# Nanobody substitutions against an ACB domain-containing protein

The target was an ACB domain-containing protein from Ecdysozoa.

Target sequence: MGSAVEEAFEKSAADVRNLKSRPTDSELLEVYGLYKQATVGDNNEDAPRFLEFKAKSKWSAWKSYEGISKEEAMQKYTEKVQELVKKYGLT

Starting nanobody, numbered sequentially rather than by an antibody scheme: QVQLVESGGGLVQAGGSLRLSCAASGFTIRLFVMYWYRQAPGKEREWVAAIVGATGETEYADSVKGRFTISRDNAKNTVYLQMNSLKPEDTAVYYCYVAAYNEYWGQGTQVTVSA

The predicted pose of the binder on its target:
Amino acid sequence: MGSAVEEAFEKSAADVRNLKSRPTDSELLEVYGLYKQATVGDNNEDAPRFLEFKAKSKWSAWKSYEGISKEEAMQKYTEKVQELVKKYGLT
Amino acid sequence: QVQLVESGGGLVQAGGSLRLSCAASGFTIRLFVMYWYRQAPGKEREWVAAIVGATGETEYADSVKGRFTISRDNAKNTVYLQMNSLKPEDTAVYYCYVAAYNEYWGQGTQVTVSA
């Protein structure tokens, strides 16, 4: 893992933990889904039960990126985190 | 701000149909699982149906299977509940609901089914 894309991705993963304010649920789910797609790839896990709301929502957010390559997911993740840094600031 | 606004409720005779809408704002429903609940007078709020925004996968409570259909339009950020073969027992306030890290409820829309 030494590519410019991978290095930007890893920096963004660190930055998102240091935002001055908590992002919205939509922003958190988008970041979560892209992170999983970038690091694991397509979501092949069994779906949680519908009434396990948090688990189901996270599973669904990850599933929504099915088919996007790991490299493309890294790029999208980096772009999204940069937006959040502009919006919320870093500590 | 997250808002859920239900509409489409009303008075209908048994055997009739209604279509409810839930317009969402402040988030994209594509990333979420969206739910319908209902609450009849004197009863606890109960789950009715759910849909995965990304995939369109659905699930229904046994009491409504075959009669109700949940759907969504991600471009309009709206969830629907098509209710067919309505029974007096379906009389309730219907709520749109979303939960992930936090939970959000709409204000509800009244459905009244007369015998």
């Amino acid at each position: 893992m030494g590519s410019a894309v991978e290095e930007a991705f890893e920096k963004s993963a660190a930055d998102v933990r240091n935002l001055k304010s908590r992002p919205t649920d939509s922003e958190l789910l988008e970041v979560y889904g892209l992170y999983k797609q970038a690091t694991v790839g397509d979501n092949n896990e069994d779906a949680p039960r519908f009434l396990e709301f948090k688990a189901k929502s996270k599973w669904s957010a990850w599933k929504s990126y099915e088919g996007i390559s790991k490299e493309e997911a890294m790029q999208k993740y980096t772009e999204k985190v940069q937006e959040l840094v502009k919006k919320y600031g870093l500590t | 701000q997250v808002q859920l606004v239900e509409s489409g409720g009303g008075l209908v005779q048994a055997g009739g149909s209604l279509r409810l809408s839930c317009a969402a704002s402040g988030f994209t429903i594509r990333l979420f699982v969206m739910y319908w609940y209902r609450q009849a007078p004197g009863k606890e709020r109960e789950w009715v149906a759910a849909i995965v925004g990304a995939t369109g996968e659905t699930e229904y409570a046994d009491s409504v299977k075959g009669r109700f259909t949940i759907s969504r339009d991600n471009a309009k950020n709206t969830v629907y509940l098509q209710m067919n073969s309505l029974k007096p027992e379906d009389t309730a306030v219907y709520y749109c609901y979303v939960a992930a890290y936090n939970e959000y409820w709409g204000q509800g829309t009244q459905v009244t089914v007369s015998a």

All structures and all effects of sequence changes described here were computed, not measured.

## 1. V52I, E57S and A99G

The nanobody substitutions V52I, E57S and A99G were computed to be strongly unfavorable. In the starting design, V52 and E57 of CDR2 lay against the target's F50, while A99 of CDR3 met target F53 and formed a backbone hydrogen bond to target S57. The mutant could not be placed reliably on the target. Disturbing the surroundings of both phenylalanines at once may have been too much.

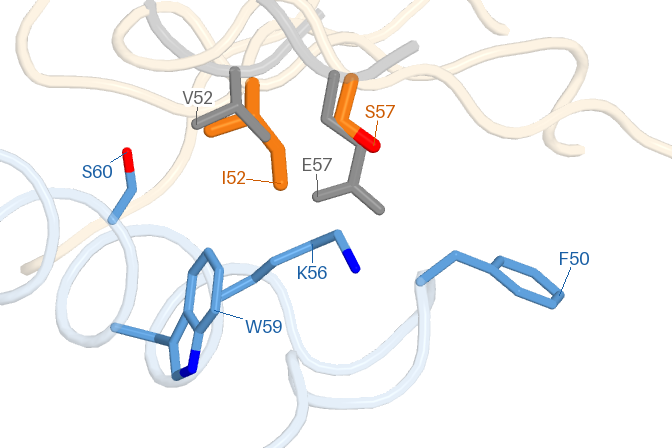
V52I and E57S near target F50, K56, W59 and S60, with old side chains in gray, new ones in orange and target residues in blue. Dashes in these pictures mark polar contacts in a single prediction; a bond that most other predictions lack is treated as absent in the text.

## 2. R30H

With R30H in CDR1, predicted binding was improved. The arginine had only grazed the target's S64 and Y65, and the histidine grazed S64 alone. Elsewhere, binder E57 gained a salt bridge to target K56. A compact, mostly neutral ring may suit this edge better than a long cation, although the local contacts explained little. This mutant became the running best.

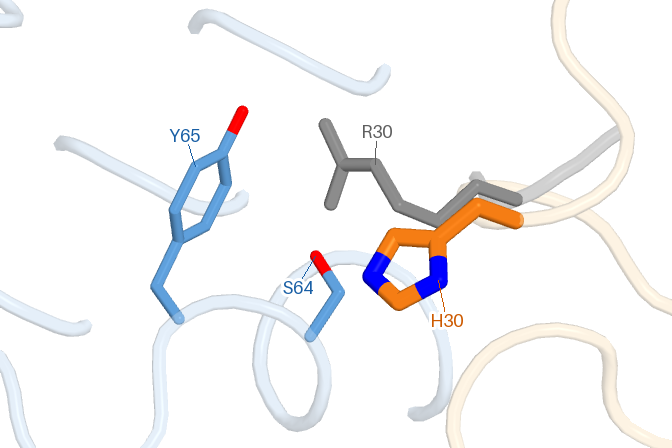
R30H beside target S64 and Y65.

## 3. F32K, V52D and A100N

Predicted affinity decreased sharply with F32K, V52D and A100N, and no dependable model of the complex emerged. Binder F32 in CDR1 had covered the target's D25, S26 and L29, binder A100 had also touched L29, and binder V52 had met target F50. All three substitutions put charged or polar groups where nonpolar surfaces had met, which probably made burial costly.

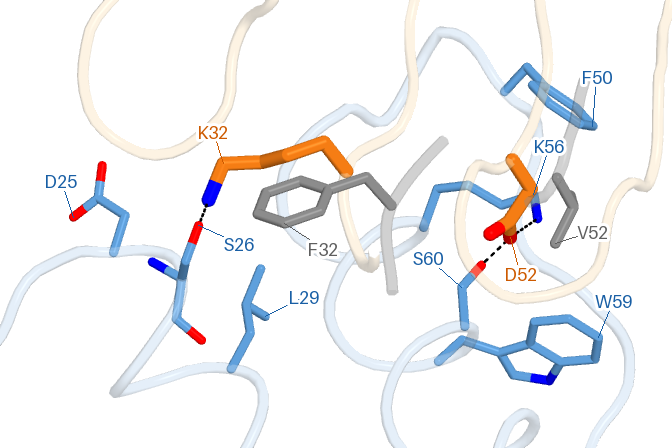
V52D and F32K with target D25, S26, L29, F50, K56, W59 and S60.

## 4. Y104I

Y104I, at the end of CDR3, was predicted to be highly deleterious, leaving the binding arrangement uncertain. The tyrosine had made only marginal contact with the target's D25, too little to explain the result. Its ring may instead have supported the nanobody's own loops.

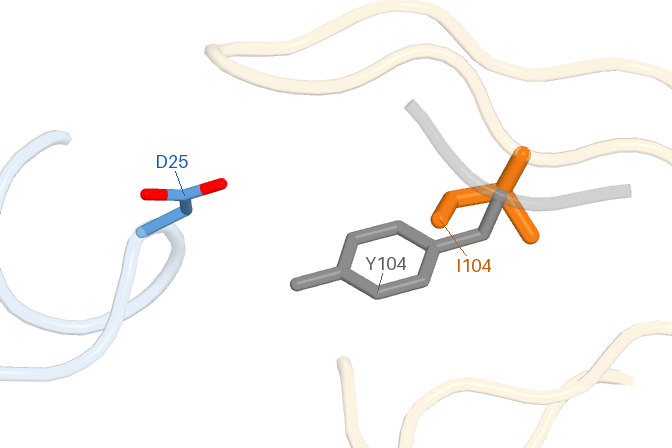
Y104I next to target D25.

## 5. A99G and N102S

Predicted binding was weaker with A99G and N102S in CDR3. Glycine kept the backbone hydrogen bond to target S57 but lost alanine's contact with target F53. Serine preserved asparagine's hydrogen bonding to target D25 without fitting as closely against it. The salt bridge from binder E57 to target K56 also disappeared. Keeping the loop's hydrogen bonds was apparently not enough when the side chains filled less space.

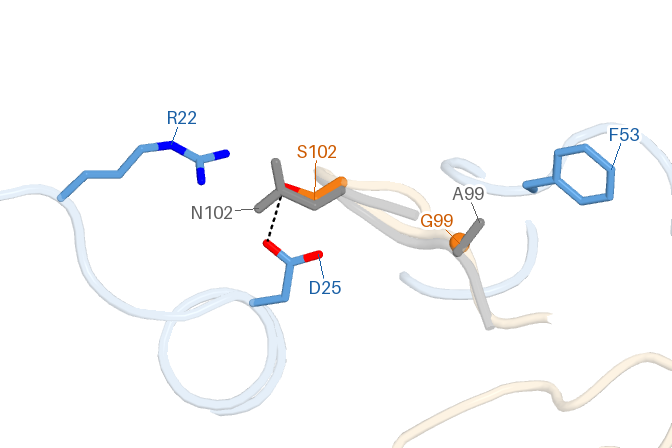
N102S and A99G with target R22, D25 and F53.

## 6. V52I and A54S

Combining V52I and A54S in CDR2 greatly reduced predicted binding, and the nanobody had no well-defined position. Binder V52 had rested on target F50, and binder A54 on target S64. Each substitution added only a methyl or a hydroxyl group, suggesting little tolerance in this loop, though their effects could not be separated.

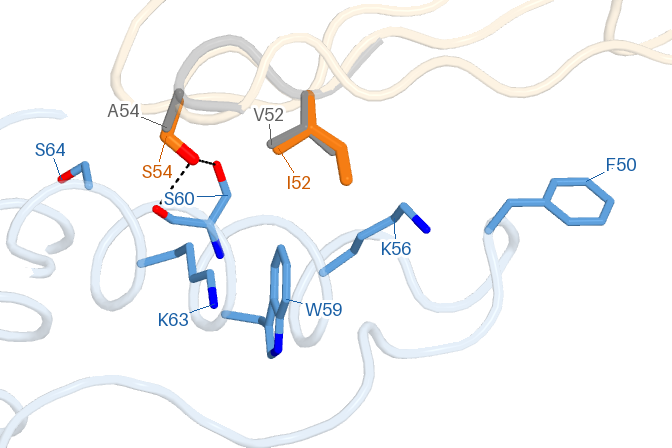
V52I and A54S with target F50, K56, W59, S60, K63 and S64.

## 7. G26Y, F27A and Y104I

G26Y and F27A in CDR1, together with Y104I, were computed to be favorable. Binder Y26 brushed the target's T24 and S26, where glycine had made no consistent contact, and binder A27 touched S26 as lightly as phenylalanine had. Binder I104 now sat against target D25. The framework's Q1 also reached D25, hydrogen bonding to its backbone and side chain, while binder Y101 lost contact with target K54.

Y104I alone had been highly deleterious in the predictions, so its effect depended on context. The CDR1 changes may have let the N-terminus and CDR3 settle together around D25. All three substitutions entered the running best.

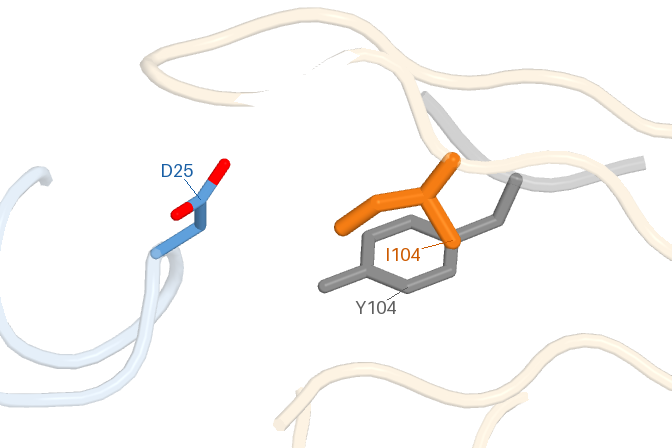
Y104I and target D25.

## 8. A27Q and V52N

Predicted binding was much weaker for the A27Q and V52N mutant, whose complex could not be modelled with confidence. Binder A27 had only skimmed target S26, whereas binder V52 lay against target F50. An amide is plausibly a poor substitute for valine beside that ring, but the larger glutamine could also have crowded CDR1.

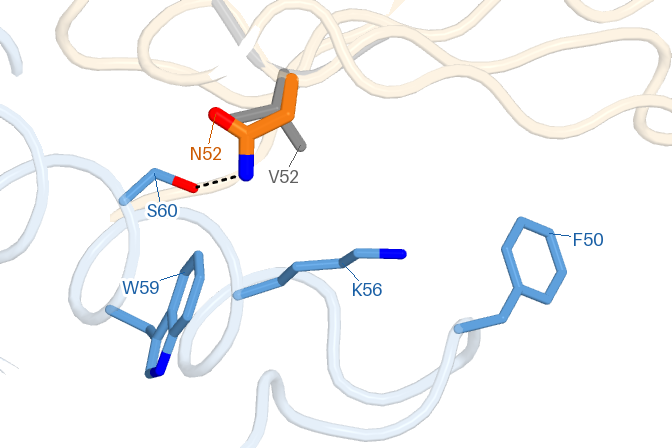
V52N among target F50, K56, W59 and S60.

## 9. I51M and A100D

I51M and A100D caused a large decrease in predicted affinity, with no reliable placement of the nanobody. Binder I51 in CDR2 had been at the fringe of target F50, and binder A100 had contacted target L29. Aspartate would put a negative charge against that leucine and near target D25, a likely mismatch, although methionine may have contributed.

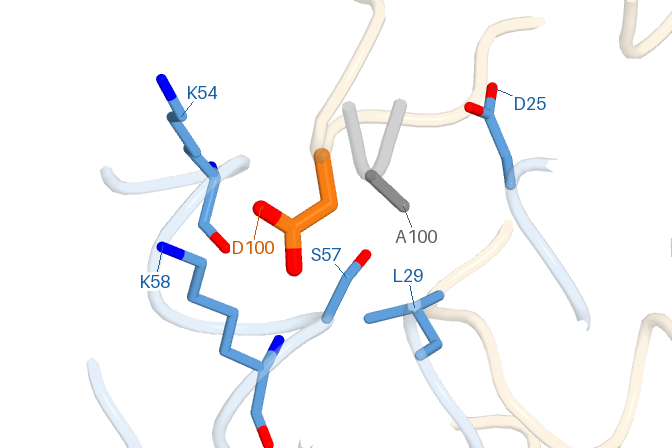
A100D with target D25, L29, K54, S57 and K58.

## 10. F32M and V33I

The CDR1 pair F32M and V33I was predicted to be deleterious. Methionine retained the contact with target L29 but lost those that phenylalanine had made with target D25 and S26. Isoleucine kept valine's contacts with target F50 and K56 and also reached target S57 and S60. Binder L31 left target L29, and binder Y101 exchanged target K58 for K54. The wider reach at position 33 did not produce a net gain, perhaps because a flexible chain at 32 covered the helix less well than a ring.

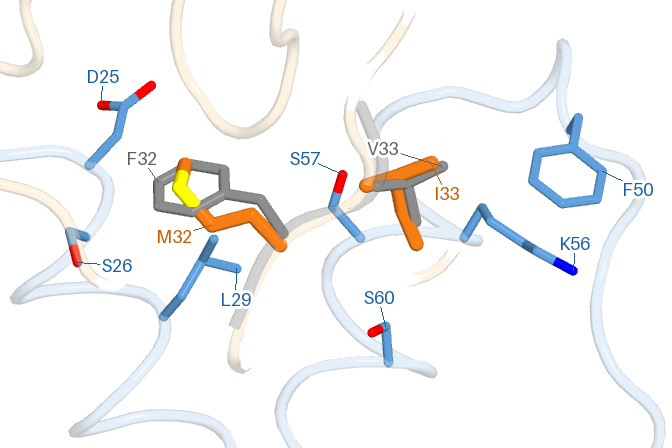
V33I and F32M with target D25, S26, L29, F50, K56, S57 and S60.

## 11. Y26H and A99V

Predicted affinity increased with Y26H and A99V. Histidine, like tyrosine, only brushed the target's T24 and S26. Valine kept alanine's contact with target F53 and its backbone hydrogen bond to target S57. Binder H30 settled against target S64, while binder L31 lost target L29 and binder F32 lost target D25. Valine may have filled the space beside F53 more fully, but neither substitution was tested alone. Both were carried into the running best.

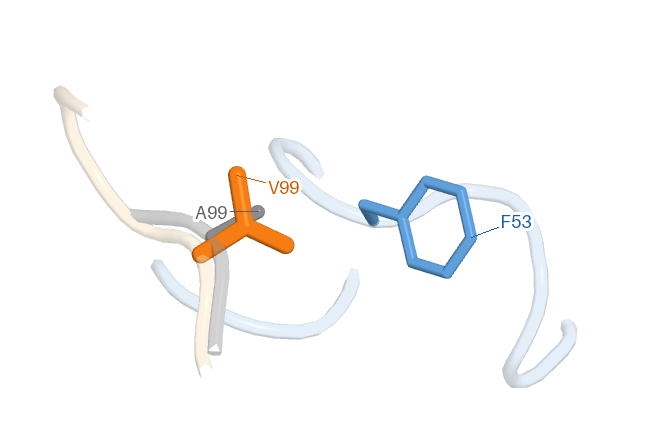
A99V beside target F53.

## 12. E57Y and N102K

E57Y and N102K were computed to be very unfavorable. Binder E57 had touched target F50 and paired with target K56, whereas tyrosine made no lasting contact. Lysine at 102 kept the backbone hydrogen bond to target D25 but lost asparagine's side-chain one, and formed no salt bridge despite its opposite charge.

The hydrogen bonds from binder Y35 to the target F50 backbone and from binder Q1 to the D25 side chain also vanished, as did binder I104's contact with D25. These losses apparently outweighed new contacts with target L29 and K63.

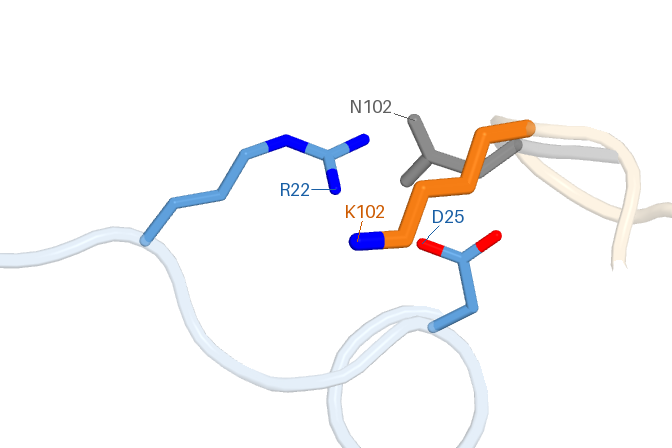
N102K near target R22 and D25.

## 13. A27M, A50V and Y101E

With A27M, A50V and Y101E, predicted binding was severely reduced and the model of the complex became unreliable. Binder A27 had been peripheral, near target S26, and binder A50 had sat against target F50. Binder Y101 had spanned the target's D25, L28 and L29, with a backbone hydrogen bond to D25. Glutamate would replace that broad ring with a charge beside two leucines and another acid, while valine might crowd F50.

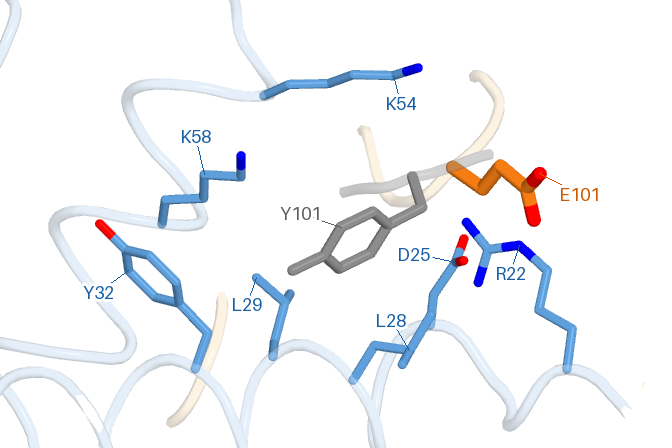
Y101E with target R22, D25, L28, L29, Y32, K54 and K58.

## 14. L31H and A100P

Predicted affinity decreased with L31H and A100P. In CDR1, histidine kept leucine's contacts with target E30 and Y65 and added a hydrogen bond to target S64. In CDR3, proline gave up alanine's contacts with target D25 and L29 and merely grazed target S57. Binder Q1 lost its hold on D25, although new contacts appeared at target E30 and K63. Proline's constrained backbone may have reshaped the loop, costing more than the new hydrogen bond supplied.

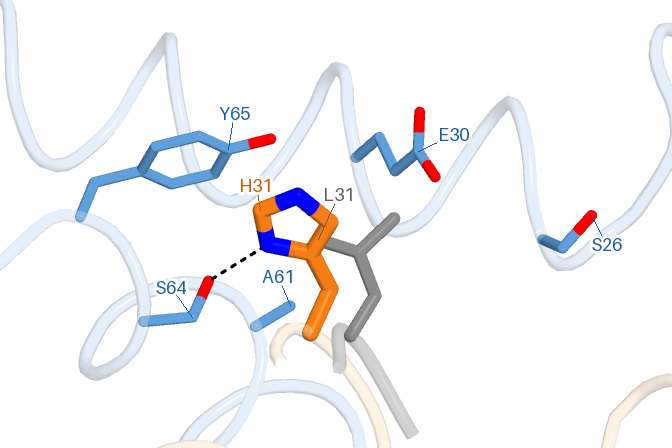
L31H with target S26, E30, A61, S64 and Y65.

## 15. V52I and Y101I

The mutant carrying V52I and Y101I had far weaker predicted binding. Binder I52 lay against target K56 and W59 instead of F50. Binder I101 still touched target D25 and L28, but lacked tyrosine's contact with L29 and the backbone hydrogen bond to D25. Binder Q1 lost its hydrogen bonds to D25 too. New contacts with target S60 and K63 suggested that the nanobody had shifted. Hydrophobicity alone did not seem to replace the original shapes.

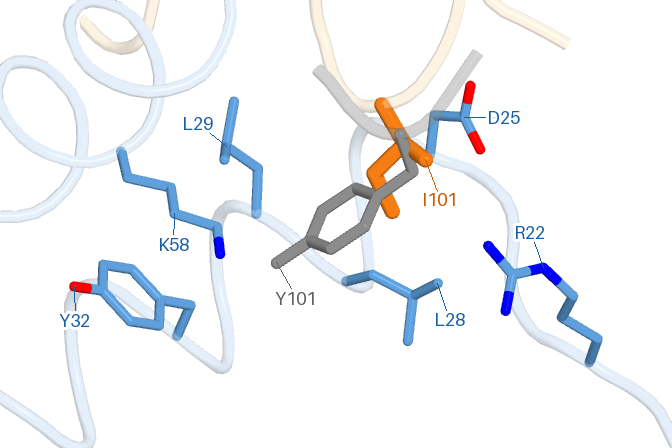
Y101I with target R22, D25, L28, L29, Y32 and K58.

## 16. Y35E and Y97S

Y35E and Y97S were predicted to be strongly deleterious, yielding no trustworthy bound structure. Binder Y35, at the end of CDR1, had contacted the target's F50 and F53 and hydrogen bonded to the F50 backbone. Binder Y97, at the base of CDR3, had also met F53. Smaller polar side chains probably stripped these phenylalanines of their aromatic cover.

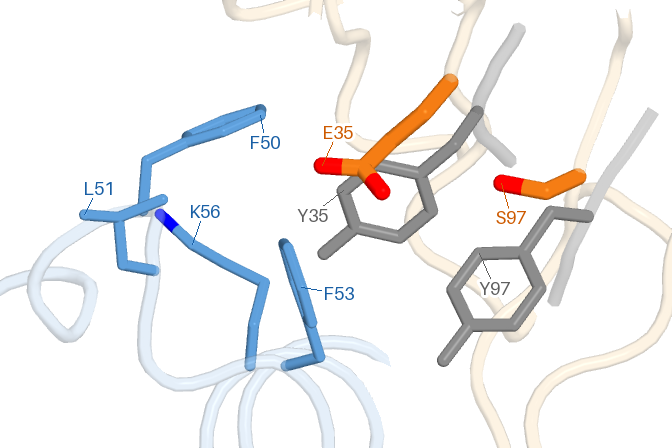
Y35E and Y97S with target F50, L51, F53 and K56.

## 17. V99L

V99L alone markedly reduced predicted binding. Like valine, leucine contacted target F53 and kept the backbone hydrogen bond to target S57, so the contacts did not explain the loss. Leucine is longer and branches farther from the backbone, and may have fitted poorly in a space that accommodated alanine and valine.

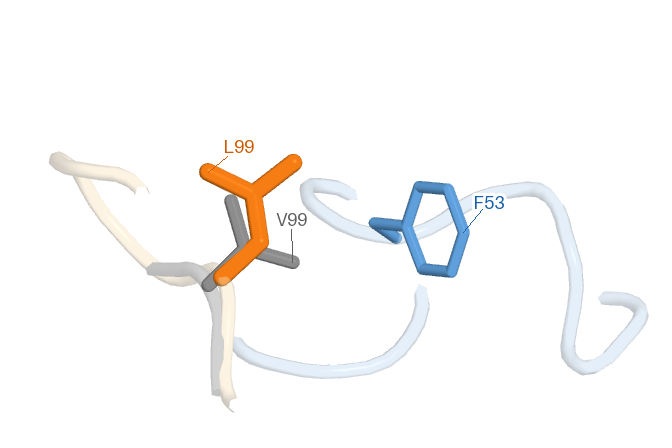
V99L beside target F53.

## 18. V52T and V99A

V52T with V99A was computed to be unfavorable. Alanine retained valine's interactions with target F53 and S57. Threonine, though shaped like valine, left target F50 and only skimmed target K56, W59 and S60. Binder V33, A50 and E57 also lost F50, while binder W47 gained it and CDR1 regained contacts with target D25 and L29. The hydroxyl may have loosened the nonpolar cluster around F50, but the smaller residue at 99 could share responsibility.

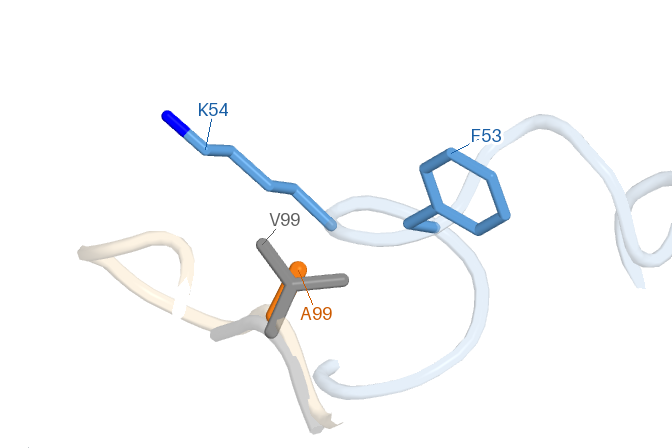
V99A with target F53 and K54.

## What the predictions favor

The best design overall was mutant 11, which differed from the start by G26H, F27A, R30H, A99V and Y104I. Its predicted binding was much stronger, and its interface was modelled with confidence.

Final sequence: QVQLVESGGGLVQAGGSLRLSCAASHATIHLFVMYWYRQAPGKEREWVAAIVGATGETEYADSVKGRFTISRDNAKNTVYLQMNSLKPEDTAVYYCYVVAYNEIWGQGTQVTVSA

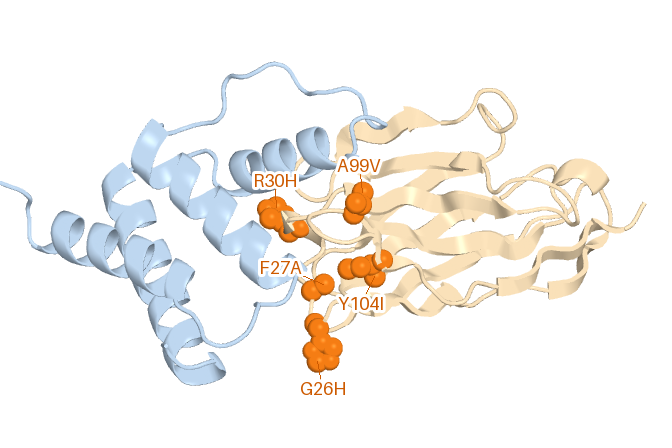
The whole final complex, with the target in pale blue, the nanobody in pale orange and the side chains that differ from the start as orange spheres.

The predictions favored close nonpolar cover for the target's F50 and F53. Around F50, this came from the binder's small V33, A50 and V52, flanked by E59 and by E57, which also paired with target K56. Around F53, it came from the aromatic Y35 and Y97 and the compact V99, whose backbone hydrogen bonded to target S57.

On the helix bearing target D25, L28 and L29, the favored binder residues were aromatic at 32 and 101 and alanine at 100. D25 accepted hydrogen bonds from binder Q1, N102 and the Y101 backbone. At the edge near target S64, histidine was preferred to arginine at binder position 30.

The predictions argued against leucine at binder position 99, and against isoleucine at 104 without the accompanying changes at 26 and 27. Less certainly, because these substitutions came only in combinations, they disfavored replacing V52 or A100, removing the interface's aromatic rings, and placing new charges against the target's phenylalanines and leucines.